The target is a Bacteroides antitoxin of the YwqK toxin-antitoxin family, or possibly one domain of it. The site considered here spans strands and loops, mixing aromatic and other hydrophobic side chains with charged ones, mostly acidic.

Target sequence: MNDKYLKIVFSFLLLIFSLSAYSQKECAGQINLYNDKGEKNGFWREQNNYRITELYYQNGIEDGLCRIYNIKGKLQYMGYYKKGEMSDIWYDFGDYGHLLSICKDFADNAIRISYNGGQTWWLHKYKCYMIVYYPNGNIKEEGTVLWTEDPNMDDSVEYGEWKYYDENGNLIKTKFVDELGRSH

Starting design, a 94-residue minibinder: MAPTNRDNVKLEFESPEAKKKFKKEAKKAVKEAKKLAKKIIKADAKSENDKAVVRVLALILLRRIIRKLLQKYTTDTIPQDLSNKAIDKIIEKV

Predicted complex (target, then binder):
Amino acid sequence: MNDKYLKIVFSFLLLIFSLSAYSQKECAGQINLYNDKGEKNGFWREQNNYRITELYYQNGIEDGLCRIYNIKGKLQYMGYYKKGEMSDIWYDFGDYGHLLSICKDFADNAIRISYNGGQTWWLHKYKCYMIVYYPNGNIKEEGTVLWTEDPNMDDSVEYGEWKYYDENGNLIKTKFVDELGRSH
Amino acid sequence: MAPTNRDNVKLEFESPEAKKKFKKEAKKAVKEAKKLAKKIIKADAKSENDKAVVRVLALILLRRIIRKLLQKYTTDTIPQDLSNKAIDKIIEKV
């Protein structure tokens, strides 16, 4: 499927998800519920100072569609949780209303990295494959990201082969990032 | 949240006064992070590896402080979602 059709498909999927969420609200009438053990269960909508999050839980564990909006209600991210883990494809729509990037192929990460020439090693818990787009829908860059939420490490780092394209889809640069952060 | 590539940022400050306060507090944060790293290195670092680790941790802390300042003084931004690259560009300009 080329990038033009990907944009059309995403718009249609967003419409379907919006109609589904609206239908659930009107039909169910009850959200933000707990099970008998006091665990989050079913559809949840929560807001903090930064964002509005719509997410499904099964007995306290994230499982199902997740949608994240800014505090003005504009959709920022969409993806799936399966048994508490990110799965399938996660979409970042950015601030401009077009697809900025996706992440896919989520997995546990075994690759250790060093910021100090191999003297100290950090393990980011997860990896994924990221594809970043131009506003015209063409791929801008893509590669592997190692990521974690550990406060003692960077949130995410590039690893392995990274490909860069111009706005017309021509490959213009390839970079390889090793476990010591060296590029070539 | 999945990793993002929000490397380019349009900062919309609440007011010109908020922008000035941000710049002042960000400059102070940069200065304090450097001072803290230097103090810890002087007191506790016994090797070049120890010094490098301290500098990395200080940068991670500084990035978090800058994100908190952006949250305080800008509108429509989710600073926690900005990449380290975007935050580093902001730090460089301060």
């Amino acid at each position: 499927m080329n990038d033009k059709y990907l944009k059309i498909v995403f718009s249609f999927l967003l419409l379907i998800f919006s109609l589904s969420a609206y239908s659930q609200k009107e039909c169910a009438g009850q959200i933000n519920l707990y099970n008998d053990k006091g665990e989050k269960n079913g559809f949840w909508r929560e807001q903090n100072n930064y964002r509005i999050t719509e997410l499904y839980y099964q007995n306290g564990i994230e499982d199902g569609l997740c949608r994240i909006y800014n505090i003005k209600g504009k959709l920022q991210y969409m993806g799936y949780y399966k048994k508490g883990e990110m799965s399938d494809i996660w979409y970042d729509f950015g601030d401009y209303g077009h697809l900025l990037s996706i992440c896919k192929d989520f997995a546990d990460n075994a690759i250790r990295i060093s910021y100090n020439g191999g003297q100290t090693w950090w393990l980011h818990k997860y990896k994924c494959y990221m594809i970043v787009y131009y506003p015209n829908g063409n791929i801008k860059e893509e590669g592997t990201v190692l990521w974690t939420e550990d406060p003692n490490m960077d949130d995410s780092v590039e690893y392995g082969e990274w490909k860069y394209y111009d706005e017309n889809g021509n490959l213009i640069k390839t970079k390889f990032v090793d476990e010591l952060g060296r590029s070539h | 949240m999945a990793p993002t590539n929000r490397d380019n940022v349009k900062l919309e400050f609440e007011s010109p006064e908020a922008k000035k306060k941000f710049k002042k507090e960000a400059k102070k944060a940069v200065k304090e992070a450097k001072k803290l790293a230097k103090k810890i290195i002087k007191a506790d670092a016994k090797s070049e590896n120890d010094k490098a680790v301290v500098r990395v941790l200080a940068l991670i802390l500084l990035r978090r402080i800058i994100r908190k300042l952006l949250q305080k003084y800008t509108t429509d931004t989710i600073p926690q979602d900005l990449s380290n690259k975007a935050i580093d560009k902001i730090i460089e300009k301060v």

Every structure, gain, loss and tie described here is a computational estimate, not a measurement. Each step makes its swaps in the current lead, the best binder so far, and is judged against it.

Step 1. The starting design has no reliable placement on the target, so its contacts are unknown. With M1I in the N-terminal loop and R64H in helix 2, does it bind more tightly or more loosely?

Prediction: More loosely. The variant cannot be placed reliably either, so no contact explains the drop. The starting design stays the current lead.

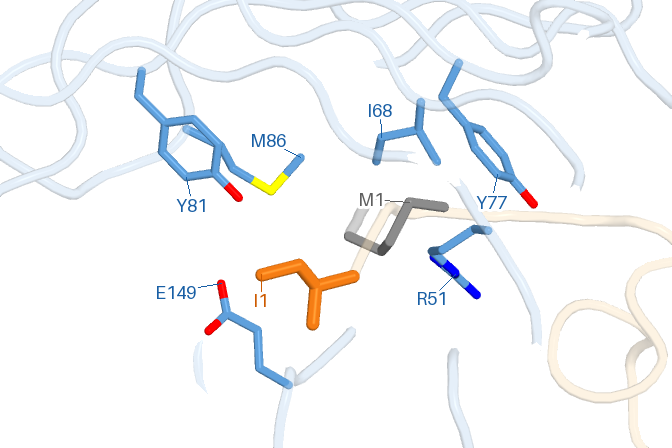
M1I with target R51, I68, Y77 and M86, showing the old side chain in gray, the new one in orange and target residues in blue. Here and below, any dashes link polar atoms that lie close in one sampled model; a bond that most other predictions lack is treated as absent in the text.

Step 2. How would you characterise the effect of R63N in helix 2 together with the loop swaps R6V and D81N, each of which removes a charge?

Prediction: Unfavourable; binding is expected to suffer. The placement remains uncertain, as does the cause, and the swaps are dropped.

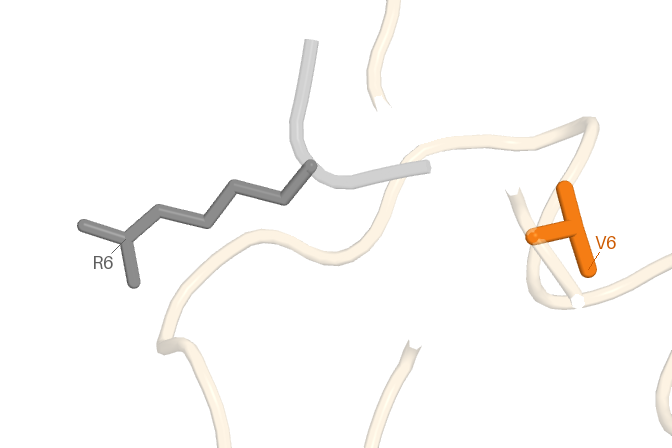
R6V, with the old binder laid onto the new pose and no target residue near enough to draw.

Step 3. What do R6H and K10R, which replace basic residues in the N-terminal loop, do to binding?

Prediction: They weaken it. There is still no trustworthy interface to interpret, and neither swap is kept.

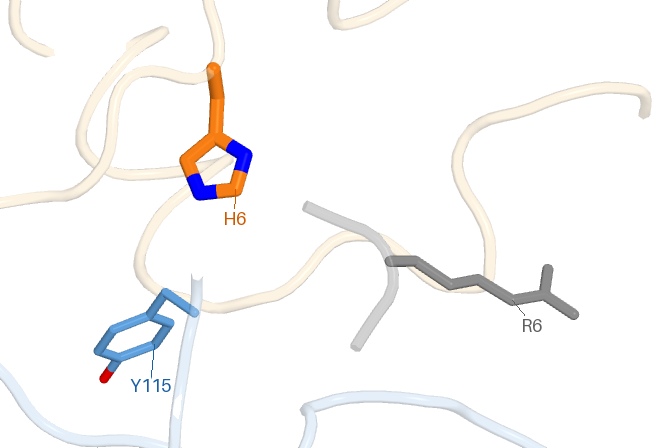
R6H near target Y115, with the old binder laid onto the new pose.

Step 4. Suppose N5F puts an aromatic ring in the N-terminal loop and N84E puts an acid in helix 3. Is that an upgrade for binding?

Prediction: No, a downgrade. Without a settled pose the reason stays open, and the current lead stands.

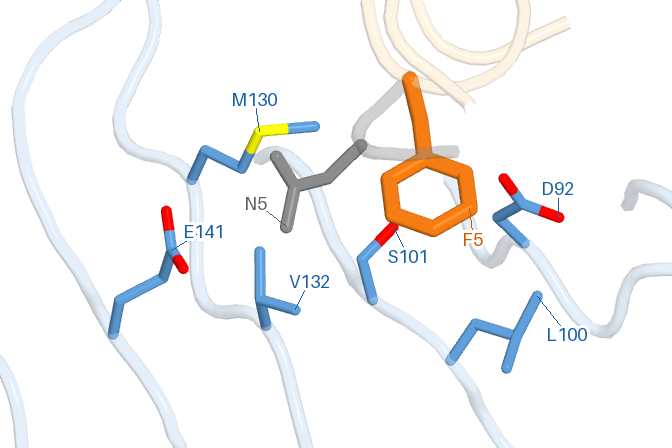
N5F with target D92, L100, M130, V132 and E141.

Step 5. With A2M lengthening a loop side chain and R67E reversing a charge in helix 2, is binding tightened or loosened?

Prediction: Loosened, by the look of it. The model is again too uncertain to say why, and both swaps are set aside.

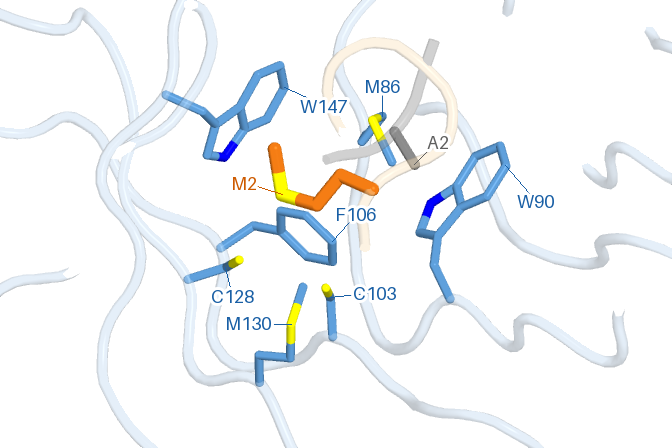
A2M with target M86, W90, C103 and W147.

Step 6. Assume A2I enters the N-terminal loop, I60R helix 2 and N84L helix 3. Is binding predicted to drop?

Prediction: No, it is predicted to rise sharply, and this variant becomes the current lead. The binder now has a defined pose. Its I2 rests against target Y77 and W90, and its L84 against target S156 and V157. Its R60 lies along target L123, H124, M153 and D155, forming a salt bridge with D155 and hydrogen bonds to H124 and the L123 backbone. A hydrophobic group beside aromatic rings and a cation beside an acid both plausibly help, but no swap can be credited alone.

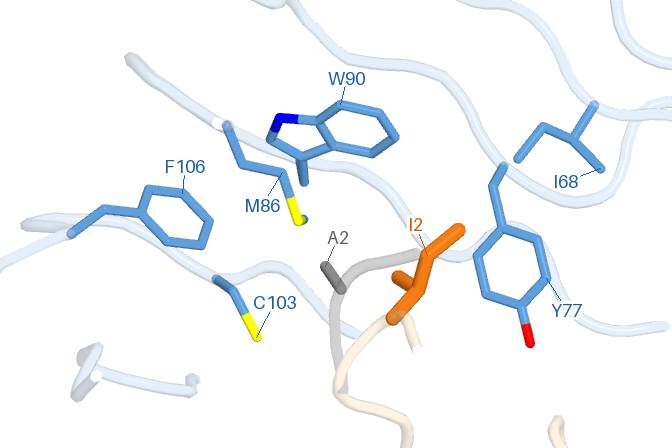
A2I with target I68, Y77, M86 and W90.

Step 7. Binder N49, in helix 2, only grazes target S114, L180 and R182, while binder I78, in a loop, leans on target Y50 and R51. Does the N49Y and I78S variant bind more tightly or more loosely than the current lead?

Prediction: More tightly, so both swaps carry forward. Y49 settles against target L180, and S78 keeps only target Y50. Binder I2, P3 and R6 gain contact with target I68, M86 and G94 respectively, while binder R60 leaves target H124. The tyrosine ring may cover the leucine better than asparagine does, though its effect is not isolated.

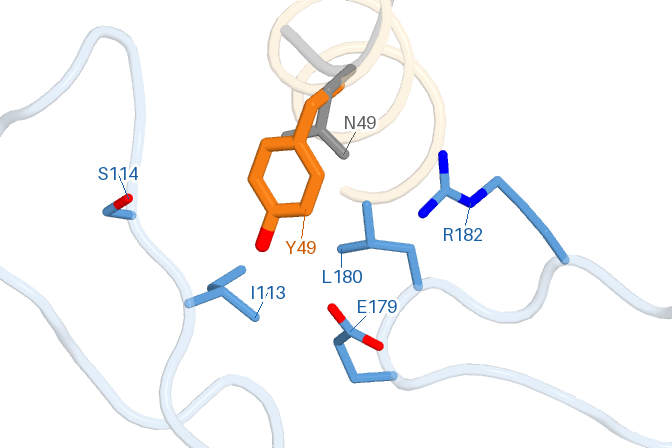
N49Y with target S114, E179, L180 and R182.

Step 8. In the binder's loops, P3 nestles among target M86, C103, C128 and W147, and D76 brushes target I71. How would you characterise the effect of P3Y with D76Y?

Prediction: Unfavourable; modelled binding suffers, and the current lead stays. Y3 lies against target S156 instead, hydrogen-bonding through its own backbone, and Y76 only skims target Y50 and I71. Binder I2 trades target I68 and Y77 for W147. Tyrosine may be too large for proline's niche, displacing the N-terminal loop.

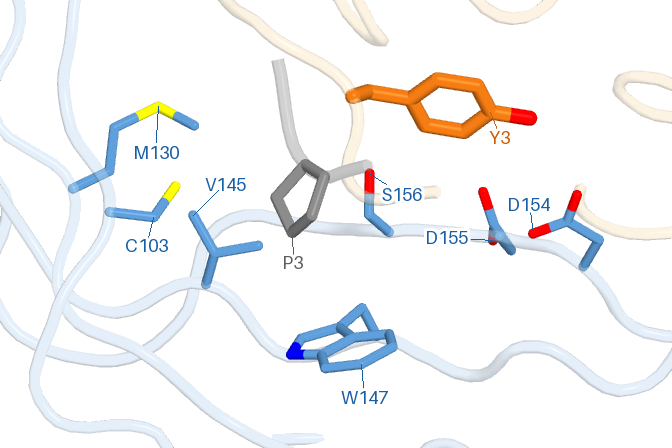
P3Y with target C103, M130, W147 and S156.

Step 9. Binder S78 touches target Y50, and binder L84 touches target V157. What do S78D and L84N, which restores the original helix 3 residue, do to binding?

Prediction: They strengthen it, giving a new current lead. D78 stays against target Y50 and adds a salt bridge to R51. N84 hydrogen-bonds to target D155 and the S156 backbone. These polar pairings probably outweigh the lost contacts of binder I2 with target I68 and binder R6 with target G94, although each swap's share is unknown.

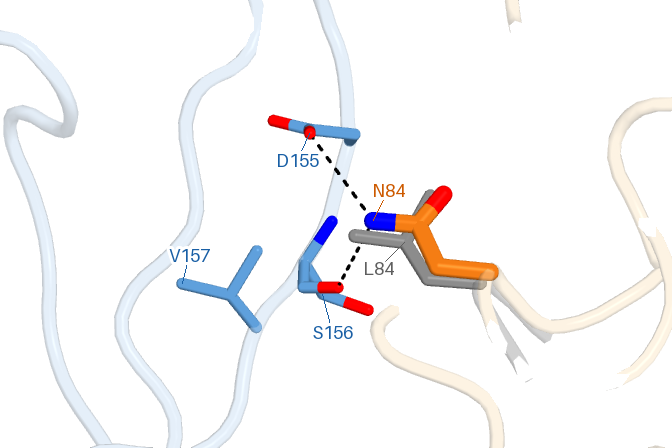
L84N with target D155, S156 and V157.

Step 10. Binder R60 pairs with target D155 and hydrogen-bonds to the backbones of L123 and M153, while binder D78 touches target Y50 and pairs with R51. Suppose R60W and D78Y go in. Is that an upgrade?

Prediction: No, a downgrade, and neither is kept. W60 lies on target M153 and D155, and Y78 on target Y50 and R51, but the salt bridges and hydrogen bonds at these positions disappear. Aromatic bulk appears to be a poor substitute for complementary charge here.

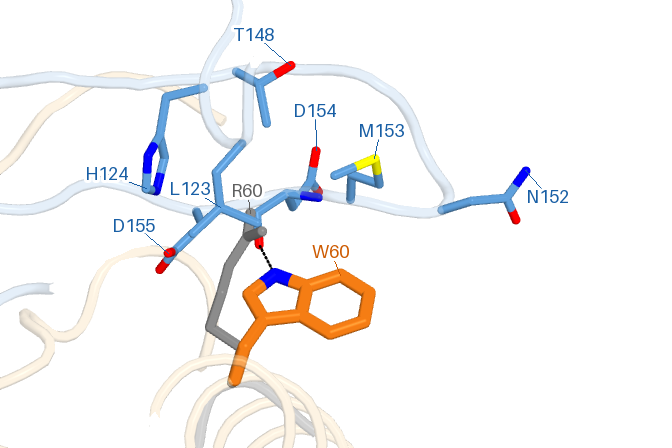
R60W with target L123, H124, M153 and D155.

Step 11. In binder helix 2, V54 touches target Y115, and R64 meets target N152 and hydrogen-bonds to its backbone. The binder's loop residue P79 sits against target Y50. With V54W, R64L and P79I, is binding tightened or loosened?

Prediction: Greatly loosened, so the current lead holds. W54 adds a hydrogen bond to target Y115, but L64 touches target N152 without one, and I79 finds no lasting partner. Binder D44 and K46 lose their backbone hydrogen bonds to target N116, and binder V53 leaves target W121. Tryptophan may crowd that target loop, though any of the swaps could contribute.

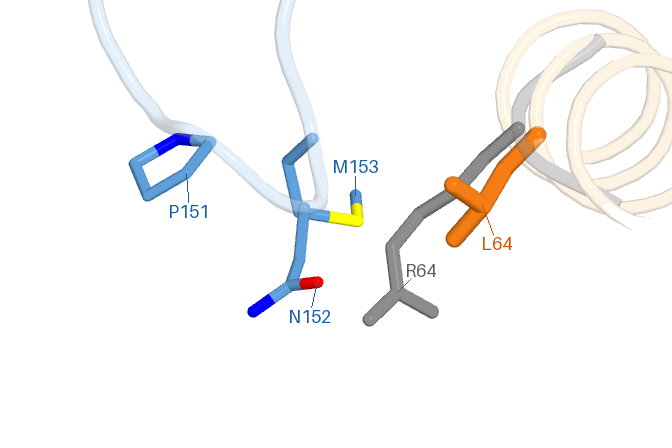
R64L with target P151, N152 and M153.

Step 12. Binder D50, in helix 2, contacts target Y115 and N116 and hydrogen-bonds to the N116 backbone, while binder R60 engages target L123, M153 and D155. Assume D50W and R60Y are introduced. Is binding predicted to drop?

Prediction: Yes, steeply, and both are discarded. W50 touches only target Y115, and Y60 meets target M153 and D155 without arginine's salt bridge or hydrogen bonds. Binder D44 also loses its hold on target Y115 and its backbone bond to N116. The likely cost is disruption of polar networks in separate parts of the interface.

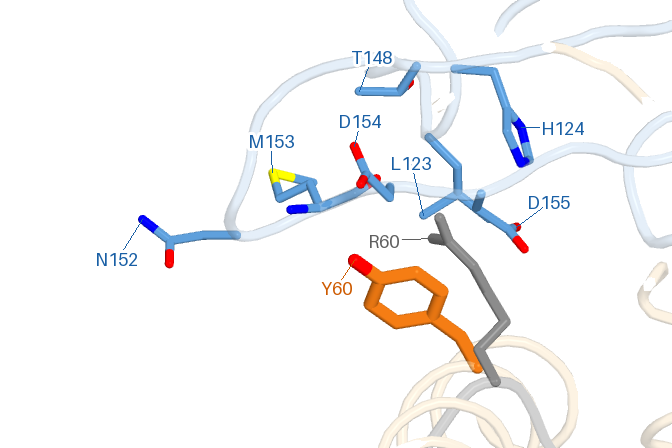
R60Y with target L123, M153, D154 and D155.

Step 13. In the binder's N-terminal loop, M1 lies against target D154 and D155, and T4 hydrogen-bonds to target D92. Does the M1R and T4H variant bind more tightly or more loosely?

Prediction: More loosely, leaving the current lead in place. R1 makes only glancing contacts, including target E149 and D154, and H4 leaves target D92 and scarcely reaches S156. Binder P3 loses target C128, and binder R6 loses a hydrogen bond to target Q76. The loop seems less well seated, and the added charge finds no salt bridge.

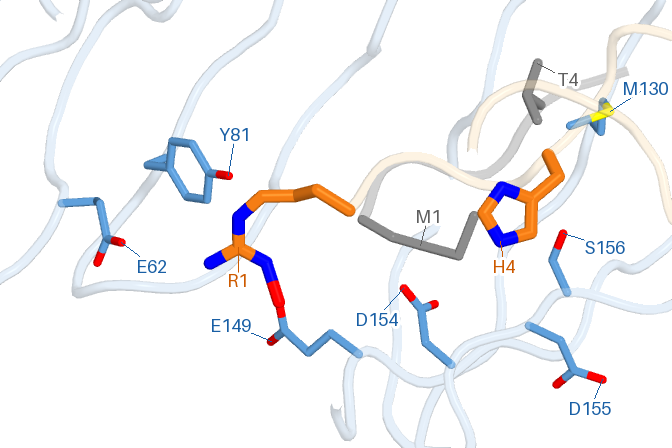
M1R and T4H with target E149, D154, D155 and S156.

Step 14. Binder P3 fits among target M86, C103, C128 and W147, and binder N84 hydrogen-bonds to target D155 and the S156 backbone. How would you characterise the effect of P3G with N84Q?

Prediction: Unfavourable; computed binding declines, and the swaps are dropped. G3 makes only faint contacts, and Q84 rests on target V157 without asparagine's hydrogen bonds. Binder I2 loses target W90 and binder T4 loses target D92, although helix 2 gains some contacts. Glycine may leave the niche underfilled and the loop too flexible, while glutamine may be too long for the same bonds.

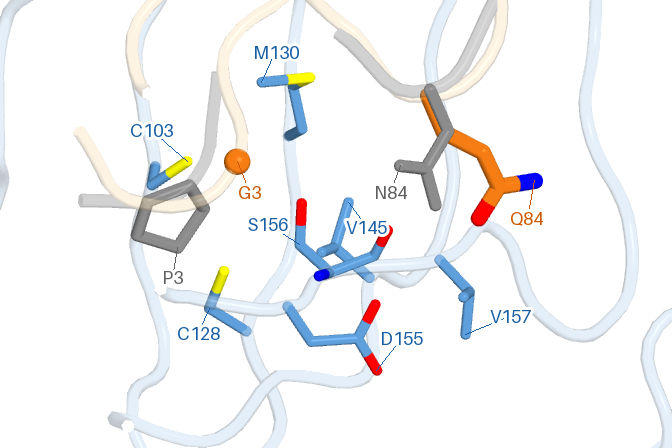
P3G and N84Q with target C103, C128, D155, S156 and V157.

Step 15. Binder A52, in helix 2, touches target R182, and binder T77, in a loop, just reaches target Y50. What do A52V and T77V do to binding?

Prediction: Nothing notable; binding is expected to hold steady, and the current lead is retained. V52 touches target L180 as well as R182, V77 still only brushes target Y50, and binder Y49 gains a hydrogen bond to target E179. These positions seem to tolerate valine, but the extra contacts bring no clear benefit.

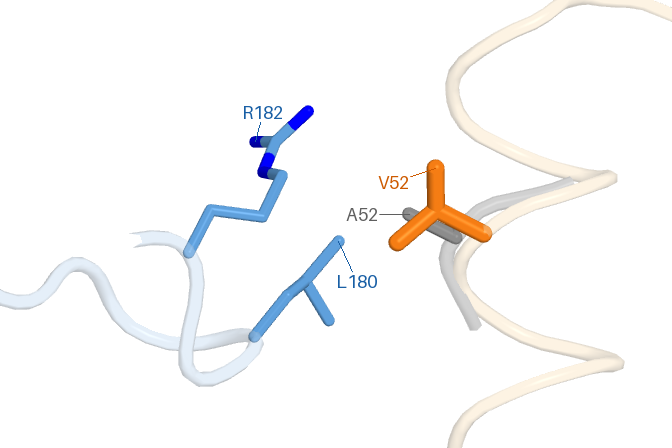
A52V with target L180 and R182.

Step 16. Binder T4 hydrogen-bonds to target D92, while binder D44, in helix 1, lies against target Y115 and hydrogen-bonds to it and to N116. Suppose T4K and D44I go in. Is that an upgrade?

Prediction: No, a downgrade, so neither carries forward. K4 forms no salt bridge with target D92, and its backbone bonds to target S156 instead. I44 keeps only the packing against target Y115, and binder K46 loses target N116. The short polar side chains probably supply a hydrogen-bond geometry that their replacements cannot.

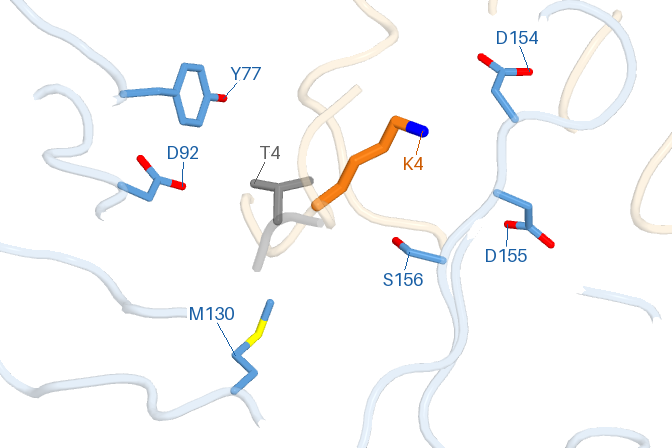
T4K with target Y77, D92, D155 and S156.

The best design overall comes from step 9. It carries A2I, N49Y, I60R and I78D relative to the start, with position 84 back to asparagine. Its interface is modelled with confidence, and it is predicted to bind far better than the starting design.

Final sequence: MIPTNRDNVKLEFESPEAKKKFKKEAKKAVKEAKKLAKKIIKADAKSEYDKAVVRVLALRLLRRIIRKLLQKYTTDTDPQDLSNKAIDKIIEKV

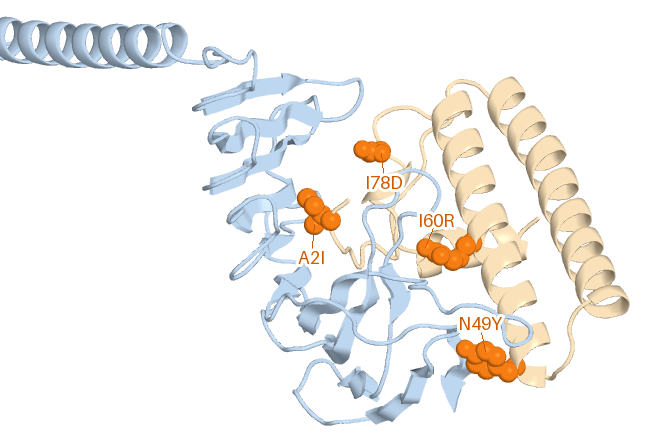
The whole final complex, with the target in pale blue, the binder in pale orange and side chains that differ from the start as orange spheres.

Against this target, the predictions favour a binder whose N-terminal loop fits compact side chains onto a hydrophobic patch: isoleucine at position 2 against target Y77, M86 and W90, and proline at 3 against target C103, C128 and W147. Beside them, binder T4 hydrogen-bonds to target D92, and binder R6 pairs with target D92 and D95.

Elsewhere they favour matched polar groups: arginine at binder position 60 for target D155 and nearby backbone, aspartate at 78 for target R51, and asparagine at 84 for target D155 and S156. Binder D44 and D50 hold the target loop at Y115 and N116, binder R64 bonds to target N152, and binder Y49 covers target L180. Because the swaps come in groups, each preference is an inference.

The predictions disfavour replacing the polar residues at binder positions 44, 50, 60, 64 and 78 with aromatic or aliphatic ones, putting tyrosine or glycine at 3, and lengthening the side chain at 4. Extra bulk that costs an existing salt bridge or hydrogen-bond network is the main thing to avoid.